# A Heavy- and Light-Chain Fv against a DUF2007 Domain-Containing Protein

The surface covered here is a mixed one: neighbouring strands offer hydrophobic and aromatic side chains, while the loops and helix ends around them are polar and often acidic. It belongs to a DUF2007 domain-containing protein from a Flavobacteriales bacterium, and the binder is an antibody Fv. Nobody has measured binding here; structures and outcomes alike are computed by a structure prediction model.

Target sequence: MNANWAIVYFSTSLHKITLVKSLLEGSEIDAIILNKQNSVYPSLNFEVNIELFVHSDNVIKAKHLIKKNQL

Starting design, heavy and light chains: VH: EVQLVESGGGVVQPGGSLRLSCAVSGFTVSNYSMHWVRQAPGKGLDWVSLIYANTDKTYYADSVKGRFTISRDSSKNSLYLQMNSLRTEDTALYYCAKDLQLNGGQSSGAMDIWGQGTMVTVSS VL: DIQMTQSPSSLSASVGDRVTITCRASQSIYIFLNWYQQKPGKAPKLLIYVADRLQSGVPSRFSGSGSGTDFTLTISSLQPEDFATYYCQQTWSTPFTFGPGTKVDIK

Computed backbone of the complex, before any changes:
């Protein structure tokens, strides 16, 4: 079994996730958001992380870009 | 303009070998990840093998590992599946398929373009 | 290997019906789930990728939802051309396993 995707960033803030996604896509790294947060009942989102995935081949490059930009 | 055409299927006895070909037009075969998928008569889809774009890393279903080899030849713009030690349970229609690339060129694992298949029958 | 199941295995429906097909993975595949349509004698056609993304050229009556282990394909108003077999497929990890299929027949 070989995973095709990896989580490279997570945050409770959609704003931060969107910034990181834009950063990665600016460097031609596709990034996919999994948002489990509840838009109907926002109070249930305490500590619910939004997850950002990249293809496994891009994990090292993605993590480097995130760290370089102090995110 | 994009087309995948499989060939090389046929009838073979158990233990035999066949090489399937997939002629690719409309794109360069080495720039995209490519799959083989099979479907036994009256049955569901069964993923067989993958070759990743650019790196040529290969992956196989457990049922075919060690017996089948996926490869490609950029000079002929073709994908291949070498099938050795064939068994009756390998009887199926074999499709080649192109991986759907995401916006940055990464492989999704989804298959957006398929050939019409080539039939392999393994029987005594 | 990640096992995929589908429910129901078959169903009969009338034109105009809302049809729901479910797919379940044996472990979390997050959102890395695709849906295909296949008609007899034809190659499969990609409908939905990454759980809920509509493939180009696919009618908007098709939609996907779900994450984790449970996923749904919905046809909002069944058309005559939608009678086919539908397969889910996980692409979280190799081998990229398919579900066993759901056959949708005319009632």
């Amino acid at each position: 079994m070989n995973a095709n995707w990896a989580i490279v960033y997570f945050s409770t803030s959609l704003h931060k996730i969107t910034l990181v996604k834009s950063l990665l896509e600016g460097s031609e790294i596709d990034a996919i958001i999994l948002n489990k947060q509840n838009s109907v009942y926002p109070s249930l989102n305490f500590e619910v992380n939004i997850e950002l995935f990249v293809h496994s081949d891009n994990v090292i490059k993605a993590k480097h870009l995130i760290k370089k930009n102090q995110l | 303009e994009v087309q995948l055409v499989e060939s090389g299927g046929g009838v073979v006895q158990p233990g035999g070998s066949l090489r399937l070909s997939c002629a690719v037009s409309g794109f360069t075969v080495s720039n995209y990840s490519m799959h083989w998928v099979r479907q036994a008569p009256g049955k569901g889809l069964d993923w067989v093998s993958l070759i990743y774009a650019n790196t040529d890393k290969t992956y196989y279903a457990d049922s075919v590992k060690g017996r089948f080899t996926i490869s490609r030849d950029s000079s002929k713009n073709s994908l291949y599946l070498q099938m050795n030690s064939l068994r009756t349970e390998d009887t199926a229609l074999y499709y080649c398929a192109k991986d759907l690339q995401l916006n940055g060129g990464q492989s999704s694992g989804a298959m957006d373009i398929w050939g019409q298949g080539t039939m392999v029958t393994v029987s005594s | 290997d990640i096992q995929m199941t589908q429910s129901p295995s078959s169903l009969s429906a009338s034109v105009g019906d809302r049809v729901t097909i479910t797919c379940r993975a044996s472990q979390s595949i997050y959102i890395f789930l695709n849906w295909y349509q296949q008609k007899p004698g034809k190659a499969p056609k990609l409908l939905i990728y990454v759980a809920d993304r509509l493939q180009s050229g696919v009618p908007s009556r098709f939609s996907g939802s779900g994450s984790g282990t449970d996923f749904t394909l919905t046809i909002s108003s069944l058309q005559p051309e939608d009678f086919a077999t539908y397969y889910c497929q996980q692409t979280w990890s190799t081998p990229f396993t398919f579900g066993p299929g759901t056959k949708v027949d005319i009632k």

Numbering runs sequentially along each chain shown. In the starting model, the light chain covers target Trp5, Ile32, Leu34 and Phe53, and its CDR-L3 pairs with the target's first residues. Heavy-chain CDR-H3 meets target Glu28 and Asp30, while CDR-H2 reaches target Asn2, Asn4 and His55. Each trial is compared with the parent, the best design so far.

## Trial 1: light-chain Ile31Leu and Phe32Tyr

The predicted verdict on light-chain Ile31Leu with light-chain Phe32Tyr, both in CDR-L1, is strongly reduced binding. The parent stays as it was. Before the change, Ile31 lies against target Ile32, and Phe32 against target Trp5 and Phe53. Afterwards the model gives no reliable placement, so no new contacts can be read. Tyrosine's added polar group may suit this hydrophobic pocket poorly, but the two mutations cannot be separated.

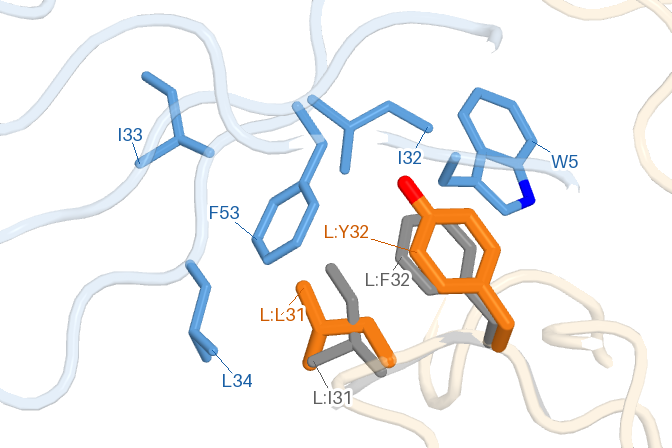
Light-chain Ile31Leu and Phe32Tyr laid onto the earlier design's pose, with the old side chains in gray, the new ones in orange and target residues Trp5, Ile32, Ile33, Leu34 and Phe53 in blue. Dashes in these pictures mark polar contacts in a single prediction; a bond that most other predictions lack is treated as absent in the text.

## Trial 2: heavy-chain Gly104Ser

Carrying heavy-chain Gly104Ser, in CDR-H3, the complex with the target is predicted to be more stable than the parent. The mutation is carried forward. Gly104 already makes a backbone hydrogen bond to target Asp30. Ser104 keeps it, adds a side-chain hydrogen bond to Asp30 and touches target Glu28. Elsewhere, heavy-chain Lys57 gains a salt bridge with target Asp57, and light-chain Gln27 reaches target Met1. The gain plausibly reflects a small polar side chain where glycine has none.

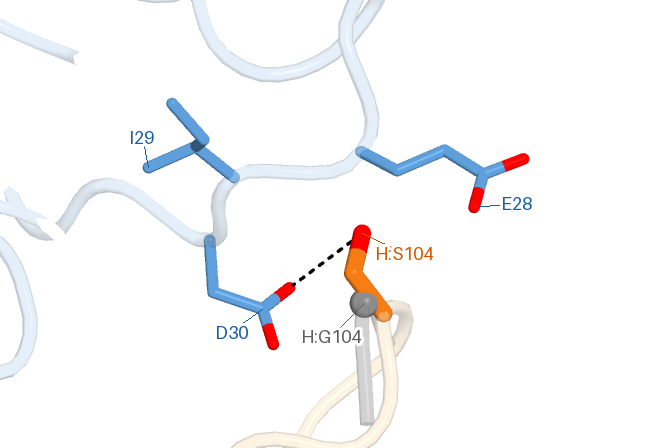
Heavy-chain Gly104Ser beside target Glu28, Ile29 and Asp30.

## Trial 3: light-chain Trp92Phe

So, the light-chain Trp92Phe variant, changed in CDR-L3, versus the parent: they are predicted to bind about the same. The parent is kept. Trp92 lies against target Ala3, Trp5 and Phe53 and forms a backbone-to-backbone hydrogen bond with target Asn4. Phe92 keeps that bond and the contacts with Ala3 and Trp5, but loses Phe53; light-chain Thr91 also loses its backbone bond to Trp5. A smaller aromatic ring may be enough here.

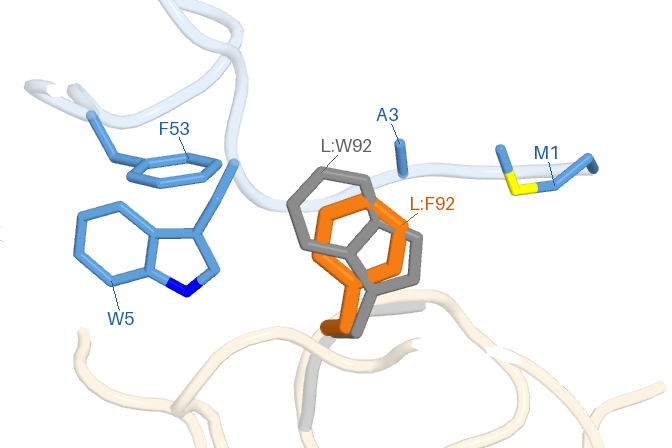
Light-chain Trp92Phe beside target Met1, Ala3, Trp5 and Phe53.

## Trial 4: light-chain Thr94Pro

Here light-chain Thr94Pro, in CDR-L3, is examined. Binding to the target is predicted to be diminished by it, and the parent stays. Thr94 pairs backbone to backbone with target Asn2; Pro94 only grazes that residue. Light-chain Ser93 gains a side-chain hydrogen bond to the backbone of Asn2, but the Lys57 salt bridge is lost, along with heavy-chain Tyr59's packing against Asn2 and light-chain Gln27's contact with Met1. Proline lacks the backbone N–H of other residues, which probably contributes to the loss of pairing.

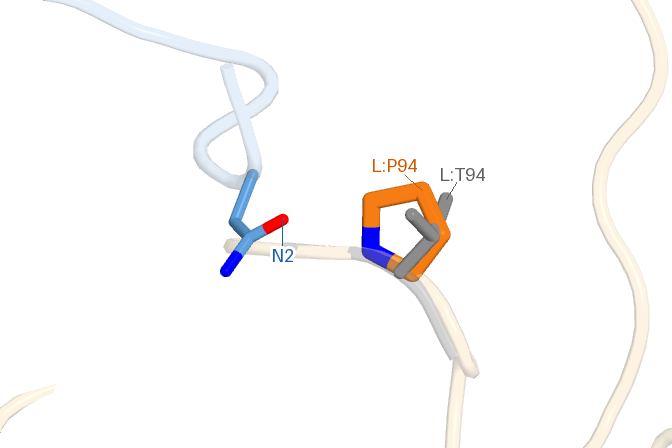
Light-chain Thr94Pro beside target Asn2.

## Trial 5: heavy-chain Tyr59Met

With heavy-chain Tyr59Met, in CDR-H2, the binder is predicted to rank below the parent, which is retained. Tyr59 both touches target Asn2 and hydrogen-bonds to it; Met59 keeps only the touch. Heavy-chain Tyr52 also leaves target His55, and light-chain Ile2 and Gln27 leave target Met1. The likely cost is the loss of a polar group facing a polar asparagine.

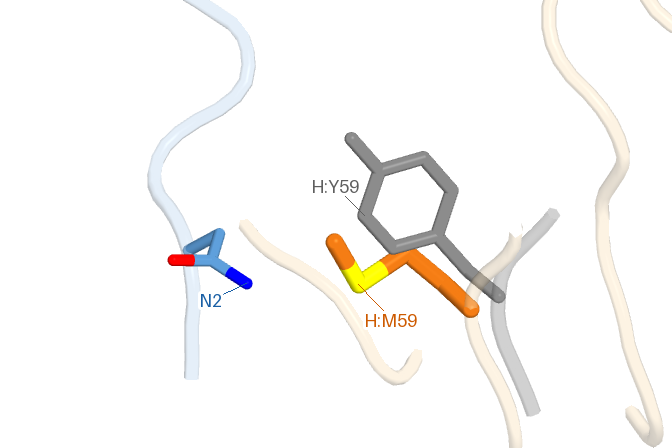
Heavy-chain Tyr59Met beside target Asn2.

## Trial 6: light-chain Gln27Val

The predicted verdict on light-chain Gln27Val, in CDR-L1, is essentially unchanged binding. The mutation is not carried forward. Gln27 rests against target Met1, whereas Val27 has no lasting contact with the target. Light-chain Ser93 now touches target Asn2. The contact with Met1 seems to contribute little.

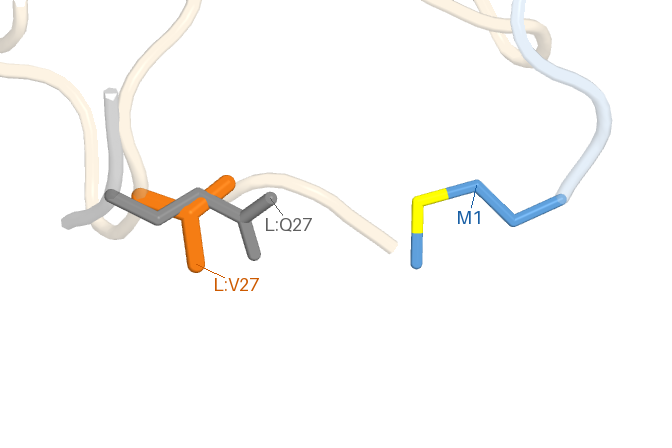
Light-chain Gln27Val beside target Met1.

## Trial 7: heavy-chain Leu102Ile and light-chain Phe32Arg

Carrying heavy-chain Leu102Ile in CDR-H3 and light-chain Phe32Arg in CDR-L1, the complex is predicted to be far less stable than the parent, which stays in place. In the parent, Leu102 lies against target Trp5 and Asp30, and Phe32 against target Trp5, Ile32 and Phe53. The model cannot place the variant with confidence. A charged arginine among those hydrophobic residues is a plausible cause, though the pair leaves the share of each mutation open.

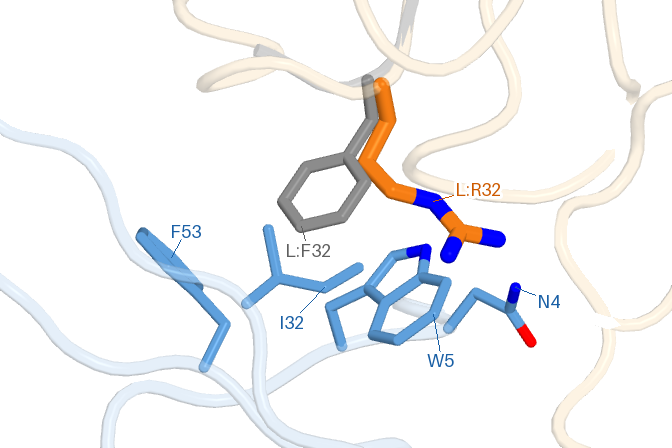
Light-chain Phe32Arg laid onto the earlier design's pose, with target Asn4, Trp5, Ile32 and Phe53.

## Trial 8: heavy-chain Ser107Lys

So, the heavy-chain Ser107Lys variant, changed in CDR-H3, versus the parent: the variant is predicted to bind more weakly. The parent remains. Ser107 only brushes target Asn4, Trp5 and His55. Lys107 gains a side-chain hydrogen bond to Asn4 and a backbone one to His55. In exchange, heavy-chain Tyr52 loses its hydrogen bond to Asn4, heavy-chain Gln106 its packing against target Asp30, and light-chain Gln27 its contact with Met1. The larger side chain may disturb its neighbours more than its new bonds repay.

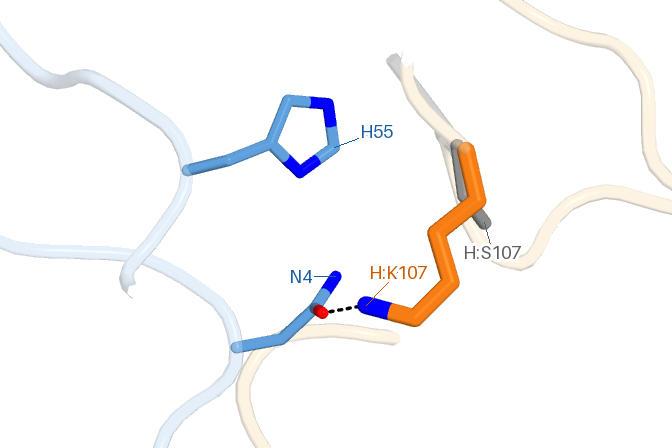
Heavy-chain Ser107Lys beside target Asn4 and His55.

## Trial 9: heavy-chain Gly105Phe

Here heavy-chain Gly105Phe, in CDR-H3, is examined. Binding to the target is predicted to be greatly diminished by it, so the parent is unchanged. Gly105 sits close to target Asp30 with little contact; Phe105 instead lies against target Glu28. Heavy-chain Gln106 gains a hydrogen bond to target Asn58, but heavy-chain Asn103 loses its backbone bond to Asp30, Ser104 leaves Glu28 and light-chain Ile2 leaves Met1. A bulky ring in place of glycine probably disrupts the loop's fit.

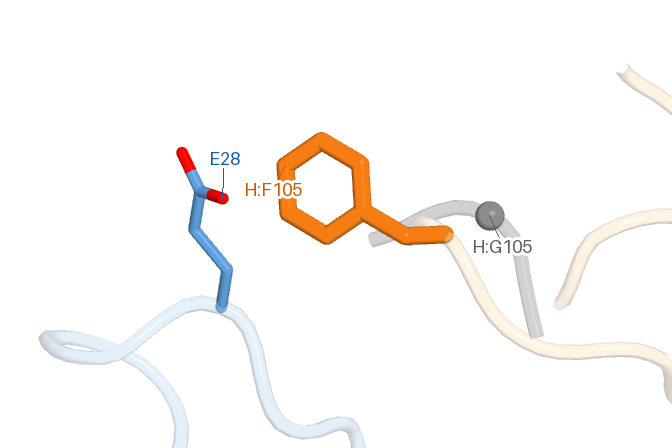
Heavy-chain Gly105Phe beside target Glu28.

## Trial 10: heavy-chain Tyr59Leu and light-chain Ser93Ile

With heavy-chain Tyr59Leu in CDR-H2 and light-chain Ser93Ile in CDR-L3, the binder is predicted to rank below the parent, which is kept. Leu59 still touches target Asn2 but lacks Tyr59's hydrogen bond. Position 93 shifts from target Met1 to target Ala3, and light-chain Ile2 and Gln27 also leave Met1. Losing the tyrosine's polar group may contribute, but nothing here separates the two mutations.

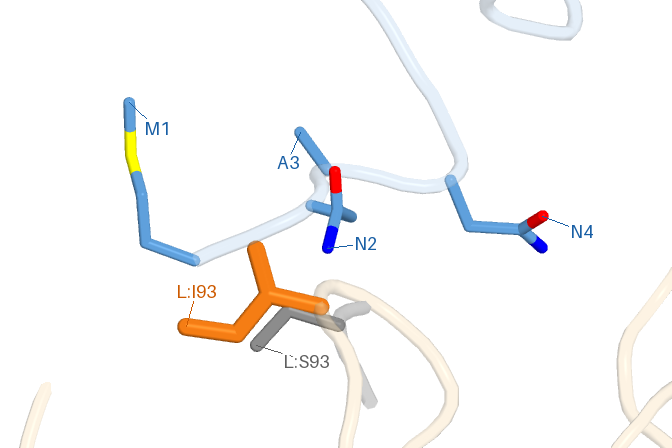
Light-chain Ser93Ile beside target Met1, Asn2, Ala3 and Asn4.

## Trial 11: heavy-chain Asn103Lys

The predicted verdict on heavy-chain Asn103Lys, in CDR-H3, is improved binding. The mutation joins the parent. Both Asn103 and Lys103 make a backbone hydrogen bond to target Asp30, and the lysine side chain shows no contact of its own. Heavy-chain Gln106 gains a hydrogen bond to target Asn58, while Ser104 loses its side-chain bond to Asp30. A positive charge near the acidic Glu28 and Asp30 may help at longer range, though the contacts do not prove it.

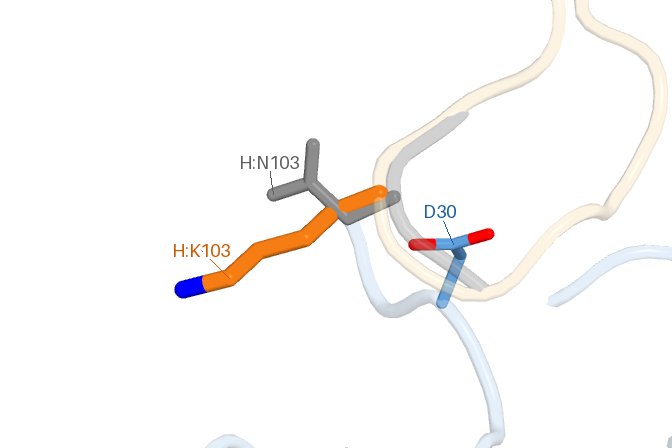
Heavy-chain Asn103Lys beside target Asp30.

## Trial 12: light-chain Tyr30Trp

Carrying light-chain Tyr30Trp, in CDR-L1, the complex with the target is predicted to be far less stable than the parent. The parent stands. Tyr30 lies against target Leu34 and Phe53, and so does Trp30. The listed contacts therefore do not explain the large loss; tryptophan's greater size is one possibility.

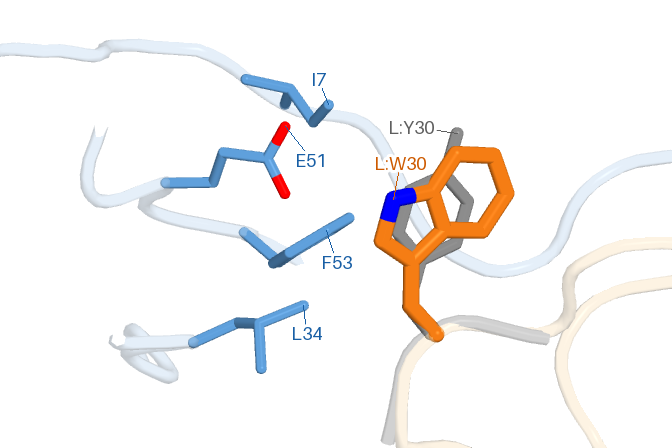
Light-chain Tyr30Trp beside target Ile7, Leu34, Glu51 and Phe53.

## Trial 13: light-chain Ser93Phe

So, the light-chain Ser93Phe variant, changed in CDR-L3, versus the parent: the variant is predicted to bind much more weakly. The parent is retained. Ser93 touches only target Met1, while Phe93 spreads over Met1, Asn2 and Ala3. Light-chain Tyr30 also reaches target Ile7, and Thr94 adds a side-chain bond to the backbone of Asn2. Against this, the salt bridge between heavy-chain Lys57 and target Asp57 disappears, as do the backbone bonds from heavy-chain Gly105 and Gln106 to target Asp30. The bulky ring may gain local contact at the expense of the wider fit.

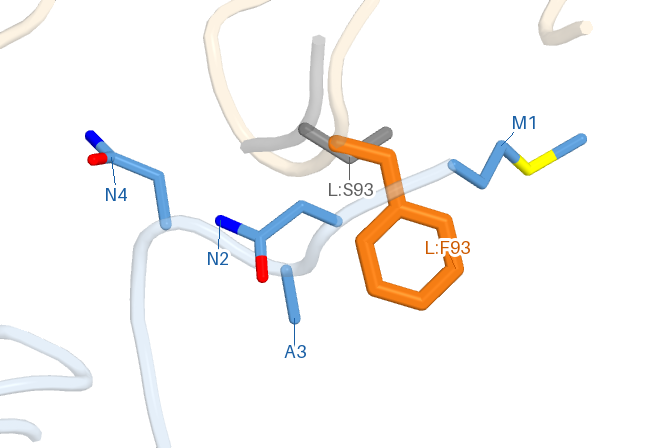
Light-chain Ser93Phe beside target Met1, Asn2, Ala3 and Asn4.

## Trial 14: heavy-chain Gln106Arg

Here heavy-chain Gln106Arg, in CDR-H3, is examined. Binding to the target is predicted to be diminished by it, and the parent stays. Gln106 bonds to target Asp30 through both backbone and side chain, hydrogen-bonds to target Asn58, and rests against Asp30 and His55. Arg106 keeps His55 and meets target Asp57, but loses Asp30 and Asn58. Ser104 regains its side-chain bond to Asp30 yet leaves Glu28, Gly105 loses its backbone bond to Asp30, and light-chain Trp92 leaves Ala3. Arginine's size may prevent the close fit at Asp30, despite its favourable charge.

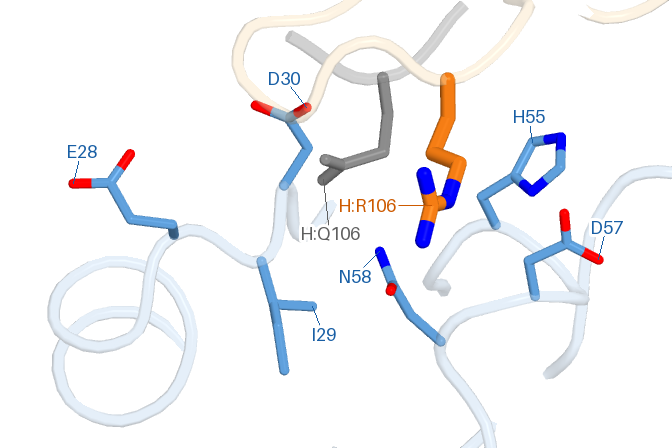
Heavy-chain Gln106Arg beside target Glu28, Ile29, Asp30, His55, Asp57 and Asn58.

## Trial 15: light-chain Phe32Ile

With light-chain Phe32Ile, in CDR-L1, the binder is predicted to rank far below the parent, which is unchanged. Phe32 nestles against target Trp5, Ile32 and Phe53. With Ile32 in the light chain, the model finds no dependable arrangement. Since isoleucine is also hydrophobic, the loss suggests that the aromatic ring itself matters.

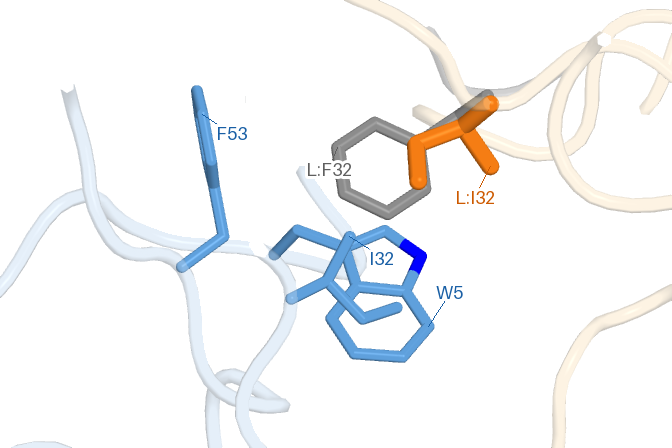
Light-chain Phe32Ile laid onto the earlier design's pose, with target Trp5, Ile32 and Phe53.

## Trial 16: heavy-chain Gln106Thr

The predicted verdict on heavy-chain Gln106Thr, in CDR-H3, is improved binding. It becomes part of the parent. Thr106 gives up the bond to target Asn58 but keeps the backbone bond to target Asp30, adds a side-chain bond to Asp30, and lies against target Trp5, Asp30 and His55. The Lys57 salt bridge and Ser104's packing against Asp30 are lost. A compact side chain with both a hydroxyl and a methyl group seems to suit this mixed polar and aromatic spot.

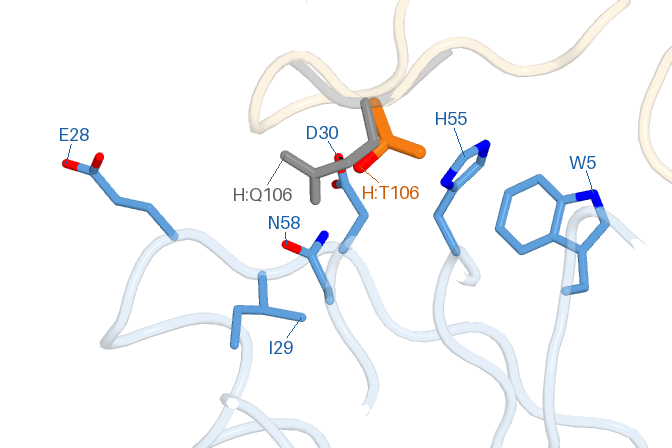
Heavy-chain Gln106Thr beside target Trp5, Glu28, Ile29, Asp30, His55 and Asn58.

## Trial 17: light-chain Thr94Asn

Carrying light-chain Thr94Asn, in CDR-L3, the complex with the target is predicted to be about as stable as the parent. The parent is kept. Asn94 preserves Thr94's backbone-to-backbone pairing with target Asn2 and adds a hydrogen bond to target Asn4. The extra bond brings no clear predicted benefit, perhaps because the backbone pairing already does most of the work.

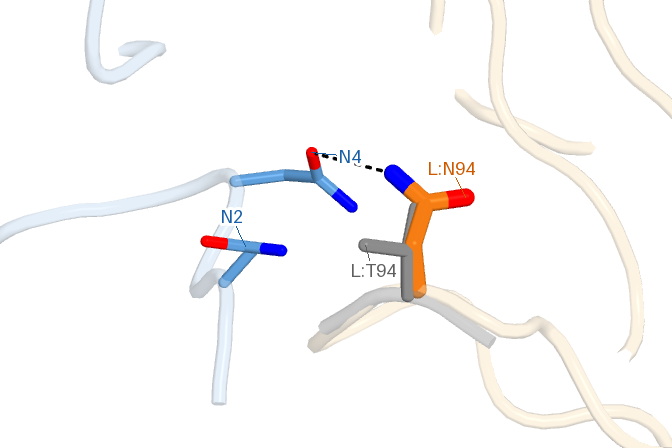
Light-chain Thr94Asn beside target Asn2 and Asn4.

## Trial 18: heavy-chain Ser104Arg and light-chain Ile31Pro

So, the variant with heavy-chain Ser104Arg in CDR-H3 and light-chain Ile31Pro in CDR-L1 versus the parent: the variant is predicted to bind tighter. Both mutations are carried forward. Ser104 touches target Glu28 and makes a backbone bond to target Asp30. Arg104 keeps that bond, adds a side-chain bond to the backbone of target Glu25, and spreads over Glu25, Glu28, Ile29 and Asp30. Pro31 keeps Ile31's contact with target Leu34 but gives up target Ile32; light-chain Ser67 now touches Leu34. Arginine's positive charge suits this acidic patch, though the pair does not show how much either mutation contributes.

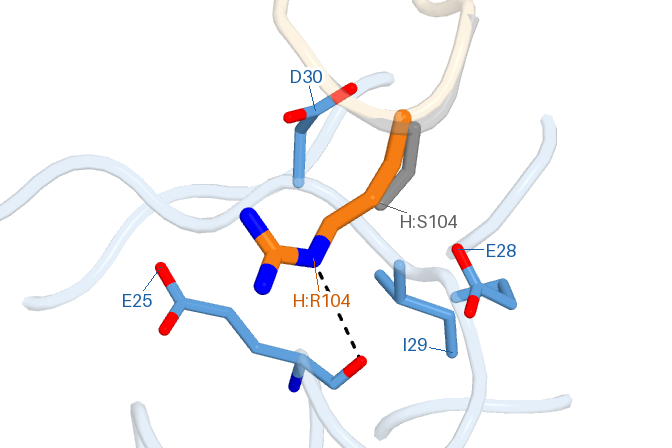
Heavy-chain Ser104Arg beside target Glu25, Glu28, Ile29 and Asp30.

## The overall best design

The last parent is the overall best, and it is predicted to bind far better than the starting design. It carries heavy-chain Asn103Lys, Gly104Arg and Gln106Thr, with light-chain Ile31Pro. The model is confident of its interface.

Final design, heavy and light chains: VH: EVQLVESGGGVVQPGGSLRLSCAVSGFTVSNYSMHWVRQAPGKGLDWVSLIYANTDKTYYADSVKGRFTISRDSSKNSLYLQMNSLRTEDTALYYCAKDLQLKRGTSSGAMDIWGQGTMVTVSS VL: DIQMTQSPSSLSASVGDRVTITCRASQSIYPFLNWYQQKPGKAPKLLIYVADRLQSGVPSRFSGSGSGTDFTLTISSLQPEDFATYYCQQTWSTPFTFGPGTKVDIK

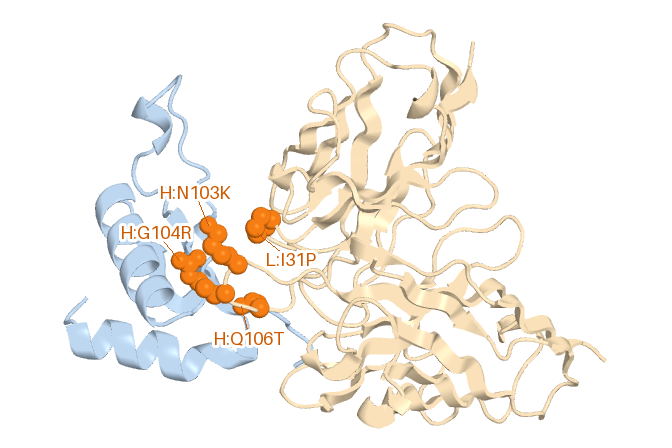
The whole final complex, with the target in pale blue, the binder in pale orange and the side chains that differ from the start as orange spheres.

## What this target wants from a binder

The predictions favor an aromatic anchor from the light chain. Phe32 sits among target Trp5, Ile32 and Phe53, and every replacement tried there coincides with a large loss; only isoleucine was tested alone, so the cases against tyrosine and arginine are less certain. Tyr30 is best left as it is, since even tryptophan is predicted to cost a lot. Position 92 is more forgiving and appears to accept phenylalanine.

Along target Asn2, the predictions favor a light-chain residue at 94 that can keep the backbone pairing: threonine and asparagine serve about equally, while proline does not. Position 93 should stay small, because phenylalanine is strongly unfavorable; isoleucine appeared only in a losing pair. Heavy-chain Tyr59 is worth keeping in view of the loss with methionine, although its contact with Asn2 is absent from the final interface. Light-chain position 27 seems to matter little.

CDR-H3 should address the acidic patch around target Glu25, Glu28 and Asp30. Lysine at 103 is favored, as is serine over glycine at 104; arginine at 104 looks promising, but was tested only alongside Pro31. Position 106 favors compact, polar threonine over glutamine, and glutamine over arginine, so positive charge helps only where it fits. Glycine at 105 and serine at 107 are better left alone than replaced by phenylalanine and lysine, respectively.

Light-chain position 31 and heavy-chain position 102 remain unresolved, because their mutations were only tried in pairs. Above all, the predictions advise against putting polar or charged groups into the aromatic pocket, bulk into tight loop positions, or proline where the backbone must pair.